Interviewer: Which surface of the target does the binder cover?

Designer: The target is a MoaD/ThiS family protein from Candidatus Methanosuratincola. Our antibody Fv covers two helical stretches and the loops following them, a mix of charged side chains, hydrophobic patches and exposed backbone.

Interviewer: The target sequence is: MGTVCVRLFADLRERAGRDRAILEFSDRPSIKEVLEKVLVEIPSLEGAVFKNGKFDESYKVMSGKELVPPADFGKKLSDGTVAILPPVSGG

The starting heavy and light chains are: VH: EVQLQQSGPELVKPGASVKMSCKASGYDFISHTMHWVKQKPGQGLEWIGFILPFLGLTKYNEKFKGKATLTSDKSSSTAYMELSSLTSKDSAVYYCARYDPDLIALDYWGQGTTLTVSS VL: DVLMTQTPLSLPVSLGDQASISCRSSQSLSENDYNLPLEWYLQKPGQSPKLLIYKASNRASGVPDRFSGSGSGTDFTLKISRVEAEDLGVYYCFQDYYSPYTFGGGTKLEIK

How should I read your answers?

Designer: Structures and effects on binding are all computed, judgments from a prediction model with no measurement behind them. Numbering runs sequentially along each chain. Binder residues are marked heavy or light; the rest are the target's.

Interviewer: What does heavy Tyr99Phe do?

Designer: This CDR-H3 tyrosine rests against Pro43 and Ser44 and hydrogen-bonds to the Ser44 backbone. By the model, the candidate is far less likely to bind, so we keep the start. It has no reliable docked position, suggesting that this interface depends on the hydroxyl.

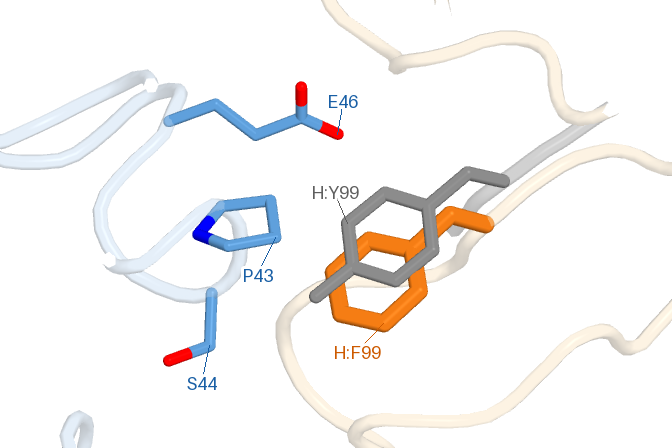
Heavy Tyr99Phe near Pro43, Ser44 and Glu46, with the old side chain gray, the new orange and target residues blue. The close-ups each come from a single predicted structure, whose polar contacts are dashed; the text follows the consensus of the predictions, so the two can differ.

Interviewer: And light Pro37His?

Designer: The proline, in CDR-L1, has no consistent contact. Predicted binding becomes more likely, making this the working design. Histidine lies against Ala16 and hydrogen-bonds to the Arg15 and Ala16 backbone, probably satisfying carbonyls at the helix end, which proline cannot do. Light Tyr34 gains packing on Arg13, Gly17 and Arg18, while light Ser30 and Asn32 let go of Gly17.

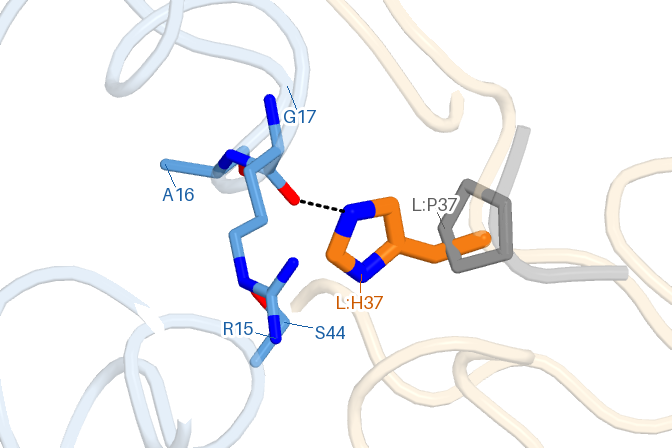
Light Pro37His near Arg15, Ala16, Gly17 and Ser44.

Interviewer: What about heavy Leu52Ile + light Glu31Gln?

Designer: The CDR-H2 leucine touches Leu39. The CDR-L1 glutamate packs against Arg18 and bonds to the Gly17 and Asp19 backbone, close to Asp19's negative charge. The model finds the pair more likely to bind, and both mutations stay. Isoleucine also reaches Val40, glutamine keeps the contacts without the like charge, and heavy Thr33 gains a hydrogen bond to Glu46. Better packing, less repulsion or both could be responsible.

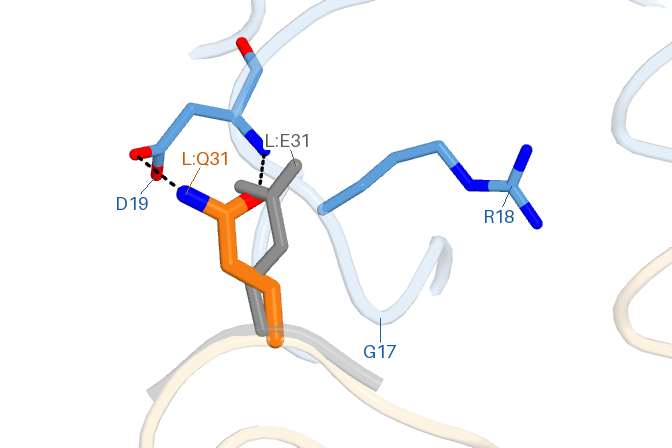
Light Glu31Gln beside Gly17, Arg18 and Asp19.

Interviewer: How does light Asn32Gly fare?

Designer: The asparagine only brushes Asp19. Predicted binding is about as likely as before, so the working design stands. Glycine makes no lasting contact and light Tyr34 loses its hold on Asp19, apparently at little cost.

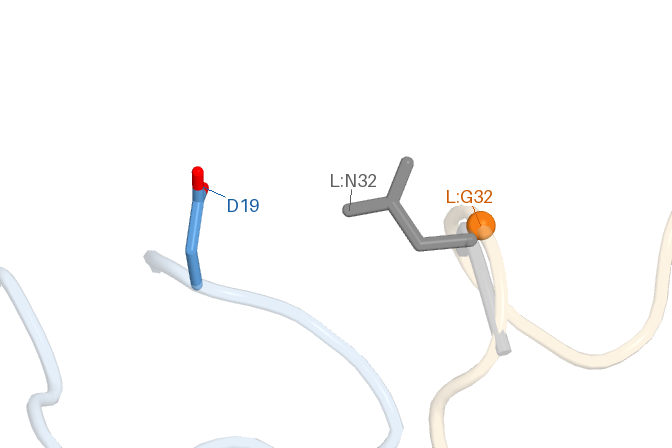
Light Asn32Gly near Asp19.

Interviewer: And heavy Tyr99Asn?

Designer: The tyrosine still holds Pro43 and Ser44. This candidate is much less likely to bind, by the model, and is dropped. Asparagine merely grazes Glu46, heavy Pro101 leaves Ser44, and heavy Asp102 loses its salt bridge to Arg15. A short polar group probably cannot replace the ring's support for this loop.

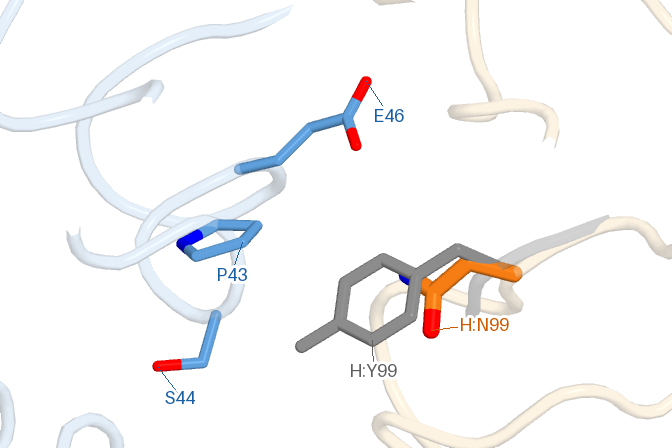
Heavy Tyr99Asn with Pro43, Ser44 and Glu46.

Interviewer: What happens with heavy Phe50Ile?

Designer: The ring covers Val40 and Pro43. The model sees no real change in the chance of binding, and phenylalanine stays. Isoleucine hardly reaches either residue and the heavy Thr33 bond to Glu46 goes, but heavy Lys59 gains a bond to the Val40 backbone, which may compensate.

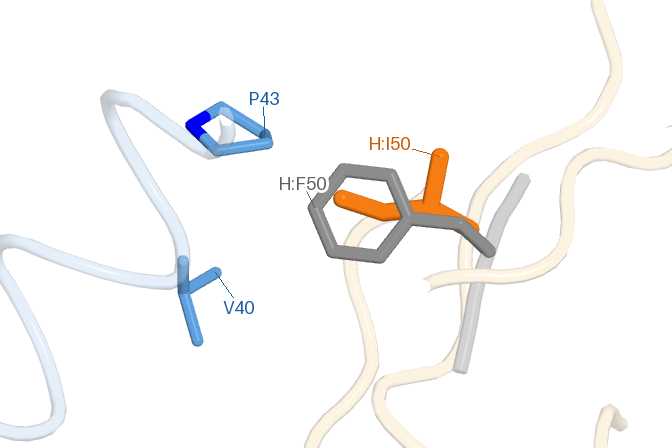
Heavy Phe50Ile beside Val40 and Pro43.

Interviewer: And light Tyr34Leu?

Designer: This tyrosine spreads across Arg13, Glu14, Gly17, Arg18 and Asp19, hydrogen-bonding to the last. Binding is predicted to be less likely, so we keep tyrosine. Leucine touches only Glu14, and light Asn35 loses its grip on that residue. The broad ring seems both to cover this surface and to position its neighbor.

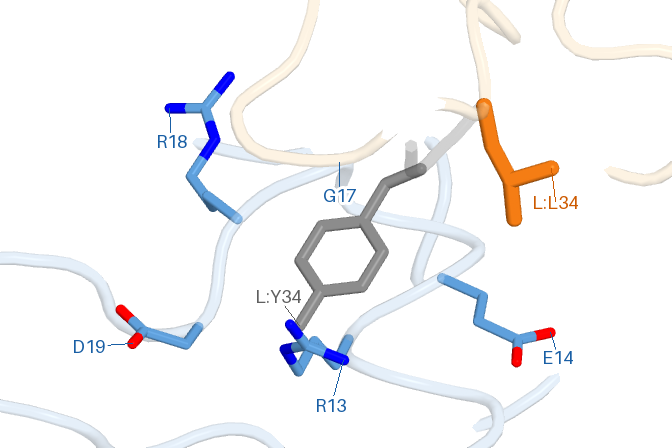
Light Tyr34Leu with Arg13, Glu14, Gly17, Arg18 and Asp19.

Interviewer: What does heavy Leu57Ala do?

Designer: The CDR-H2 leucine leans on Glu36 and Val40. By the model, the candidate is more likely to bind, and it becomes the working design. Alanine just skims Val40, so the contacts don't explain the gain. Perhaps leucine crowds this spot or sits poorly against charged Glu36.

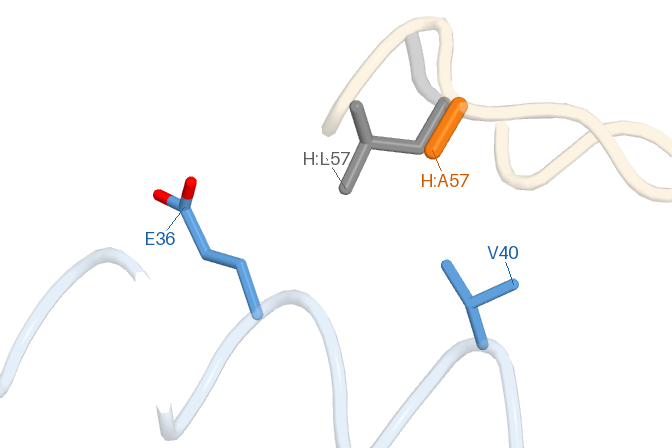
Heavy Leu57Ala near Glu36 and Val40.

Interviewer: And heavy Asp28Glu?

Designer: This CDR-H1 aspartate scarcely meets Asn52. The predicted odds of binding hold level, so nothing is adopted. Glutamate finds no stable partner, as might be expected at the rim.

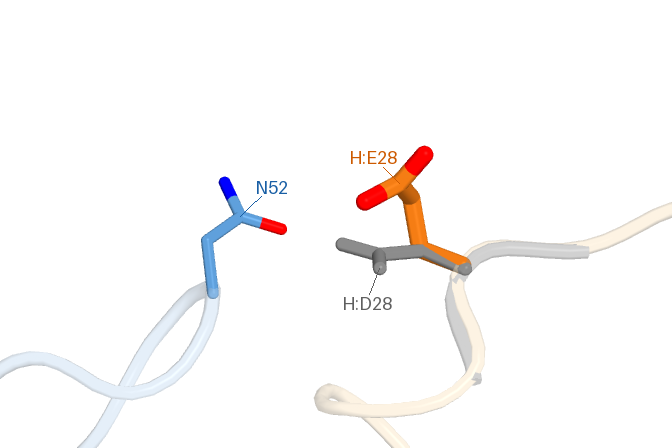
Heavy Asp28Glu near Asn52.

Interviewer: What about heavy Tyr99Phe on the present working design?

Designer: The tyrosine has the same Pro43 and Ser44 contacts, including the backbone bond. This time the candidate is about equally likely to bind, by the model, though tyrosine stays. Phenylalanine keeps the packing without the bond. The mutations adopted since may secure the interface enough to make the hydroxyl dispensable.

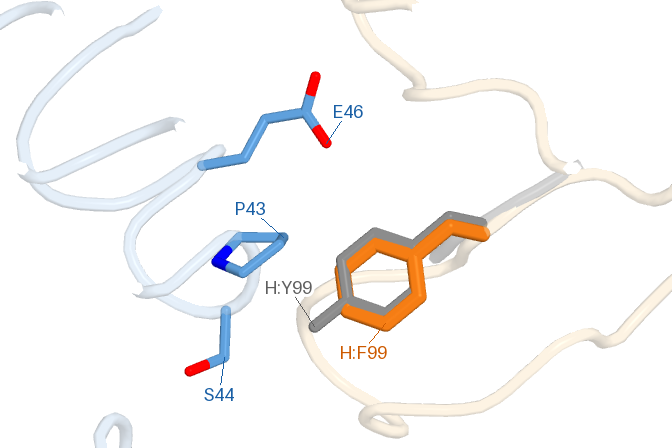
Heavy Tyr99Phe with Pro43, Ser44 and Glu46.

Interviewer: And heavy Ile104Leu?

Designer: The CDR-H3 isoleucine sits against Ser44. The model rates binding as similarly likely, and we retain isoleucine. Leucine makes the same contact, while heavy Tyr99 loses its backbone bond, another sign that this bond is now optional.

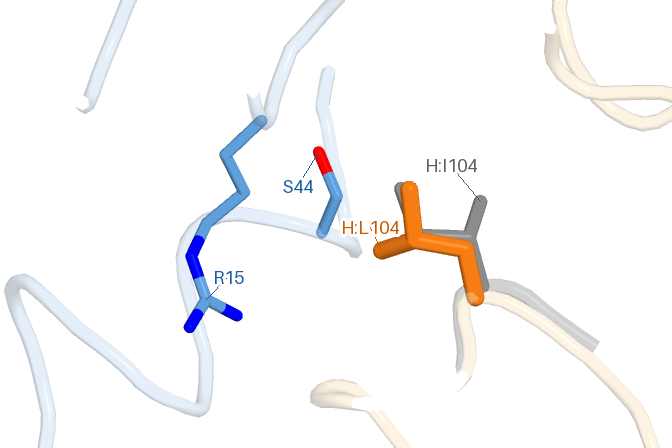
Heavy Ile104Leu near Arg15 and Ser44.

Interviewer: How does heavy Asp28Thr + light Tyr97Phe fare?

Designer: The aspartate grazes Asn52. The CDR-L3 tyrosine packs on Gly17 and Arg18, bonding to the Gly17 backbone and, through its own backbone, to Arg18. Predicted likelihood of binding barely moves, and neither mutation is kept. Threonine stays marginal, and phenylalanine loses only the Gly17 bond. Light Gln31 sheds some contact with Asp19, while heavy Ser31 gains a bond to Asn52, so small effects may cancel.

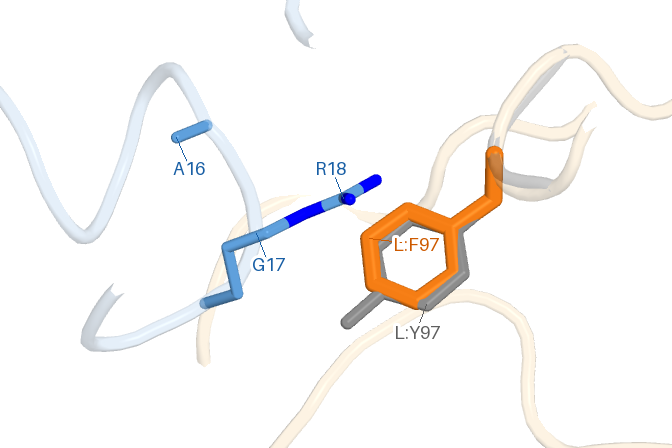
Light Tyr97Phe beside Ala16, Gly17 and Arg18.

Interviewer: And heavy Phe54Glu?

Designer: That CDR-H2 ring now nestles against the target's Leu39, Phe50 and Gly53. The model makes this candidate less likely to bind, so it is set aside. Glutamate shifts to Asn52 and forms a salt bridge with the target's Lys54, while heavy Thr33 loses Glu46. An exposed charge pair probably cannot repay the lost hydrophobic packing.

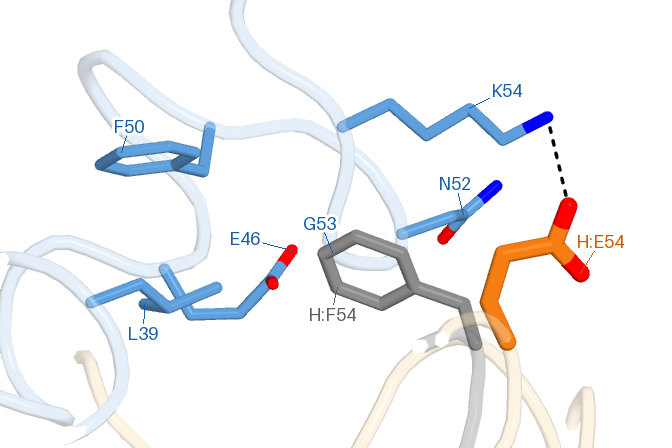
Heavy Phe54Glu with the target's Leu39, Glu46, Phe50, Asn52, Gly53 and Lys54.

Interviewer: What happens with light Tyr34Pro?

Designer: The tyrosine spans the surface from Arg13 to Asp19. The predicted chance of binding falls sharply, and the working design is unchanged. Proline has no dependable contact, light Asn35 loses a backbone bond to Glu14, and light Gln31 loosens from Asp19. Besides removing the aromatic ring, proline may distort the loop.

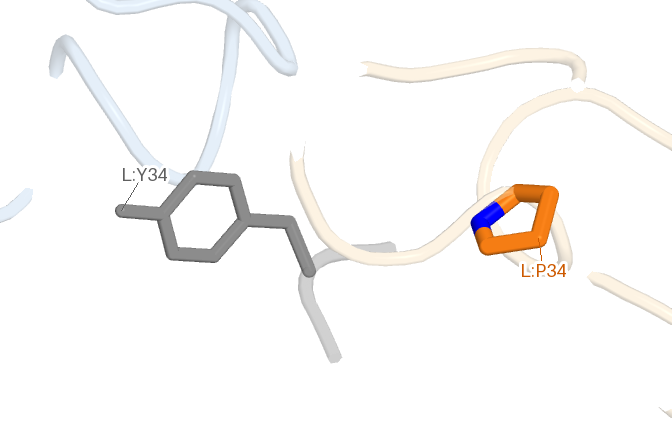
Light Tyr34Pro, with the previous binder overlaid on the new pose.

Interviewer: And heavy Tyr99Trp?

Designer: Tyrosine contacts both Pro43 and Ser44. With tryptophan, the model considers binding less likely, so we pass on it. The larger ring keeps only Pro43. Taken with phenylalanine and asparagine, that suggests a site sized for a single aromatic ring.

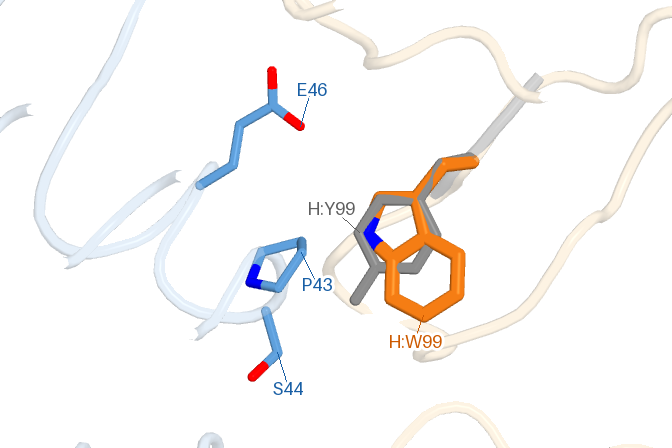
Heavy Tyr99Trp near Pro43, Ser44 and Glu46.

Interviewer: What about heavy Ser31Leu + light His37Asp?

Designer: The serine lightly touches Glu46 and Asn52; the histidine bonds to the Arg15 and Ala16 backbone. This pair is far less likely to bind, by the model, and is discarded. Leucine packs against Asn52, but aspartate makes no steady contact, and light Gln31 loses its bonds to Gly17 and Asp19. A carboxylate suits backbone carbonyls poorly, though neither mutation can be blamed alone.

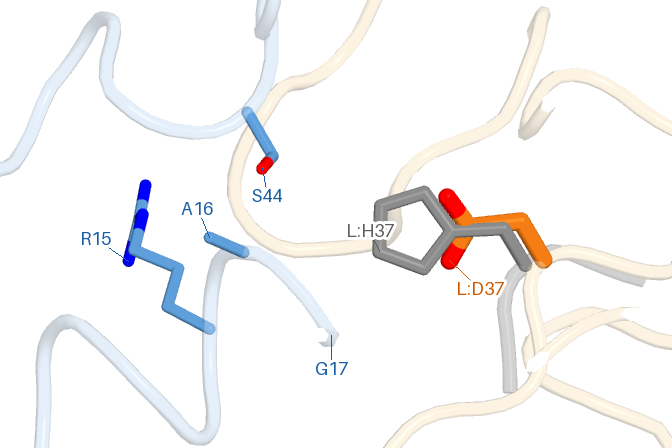
Light His37Asp with Arg15, Ala16, Gly17 and Ser44.

Interviewer: And heavy Ile52Phe + light His37Leu?

Designer: Isoleucine covers Leu39 and Val40, while histidine holds the helix end at Arg15 and Ala16. Binding becomes much less likely in the model, so both original residues remain. Phenylalanine trades Val40 for Gly53, and heavy Phe54 slips off the target's Leu39 and Phe50. Leucine only brushes Ala16, and its side chain cannot hydrogen-bond. Crowding, lost bonds or both may be the cause.

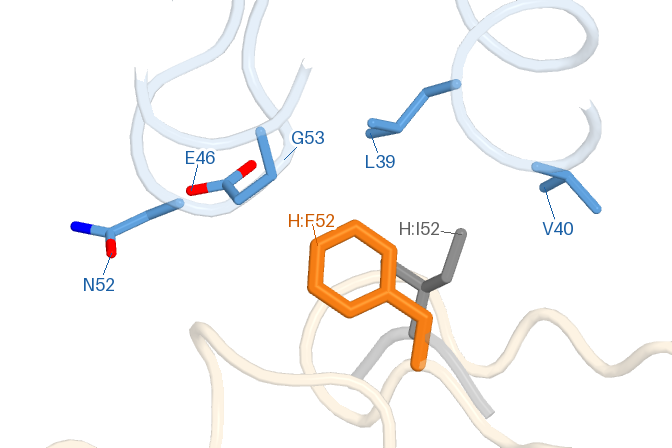
Heavy Ile52Phe near Leu39, Val40, Glu46, Asn52 and Gly53.

Interviewer: Which design comes out best overall?

Designer: The one carrying heavy Leu52Ile + heavy Leu57Ala + light Glu31Gln + light Pro37His. By the model, it is far more likely to bind than the start, with a confidently predicted interface.

Its sequence is: VH: EVQLQQSGPELVKPGASVKMSCKASGYDFISHTMHWVKQKPGQGLEWIGFIIPFLGATKYNEKFKGKATLTSDKSSSTAYMELSSLTSKDSAVYYCARYDPDLIALDYWGQGTTLTVSS VL: DVLMTQTPLSLPVSLGDQASISCRSSQSLSQNDYNLHLEWYLQKPGQSPKLLIYKASNRASGVPDRFSGSGSGTDFTLKISRVEAEDLGVYYCFQDYYSPYTFGGGTKLEIK

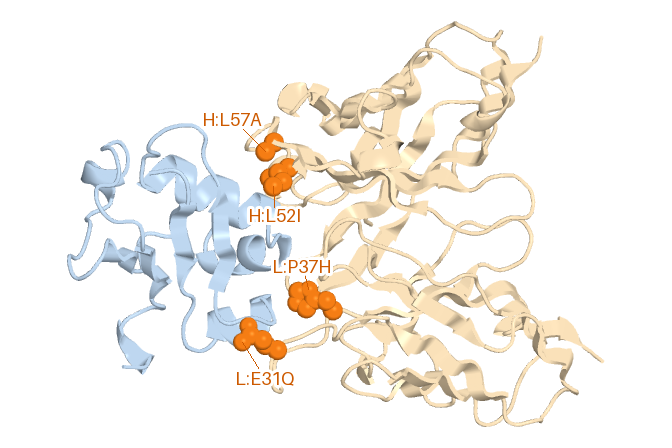
The final complex, target pale blue and binder pale orange, with side chains that differ from the start as orange spheres.

Interviewer: So what does this target want from a binder?

Designer: From Arg13 to Asp19, the predictions favor aromatic cover and hydrogen bonds to exposed backbone: tyrosine at light 34, supported by light Asn35 and Tyr97, and histidine at light 37. Neutral glutamine at light 31 appears to suit Asp19, though its evidence comes from a pair of mutations.

Around Leu39 and Val40, they favor hydrophobic packing from heavy Ile52 and Phe54, with small alanine at heavy 57. Pro43 and Ser44 suit a single aromatic ring at heavy 99, most dependably tyrosine. Salt bridges from heavy Lys59 to Glu41 and heavy Asp102 to Arg15 persist, though neither is probed directly. Heavy 28, 50 and 104 and light 32 tolerate the substitutions tried.

The predictions argue against leucine or proline at light 34, asparagine or tryptophan at heavy 99, and glutamate at heavy 54. Less certainly, because those mutations come in pairs, they also disfavor phenylalanine at heavy 52 and giving up the hydrogen-bond donor at light 37.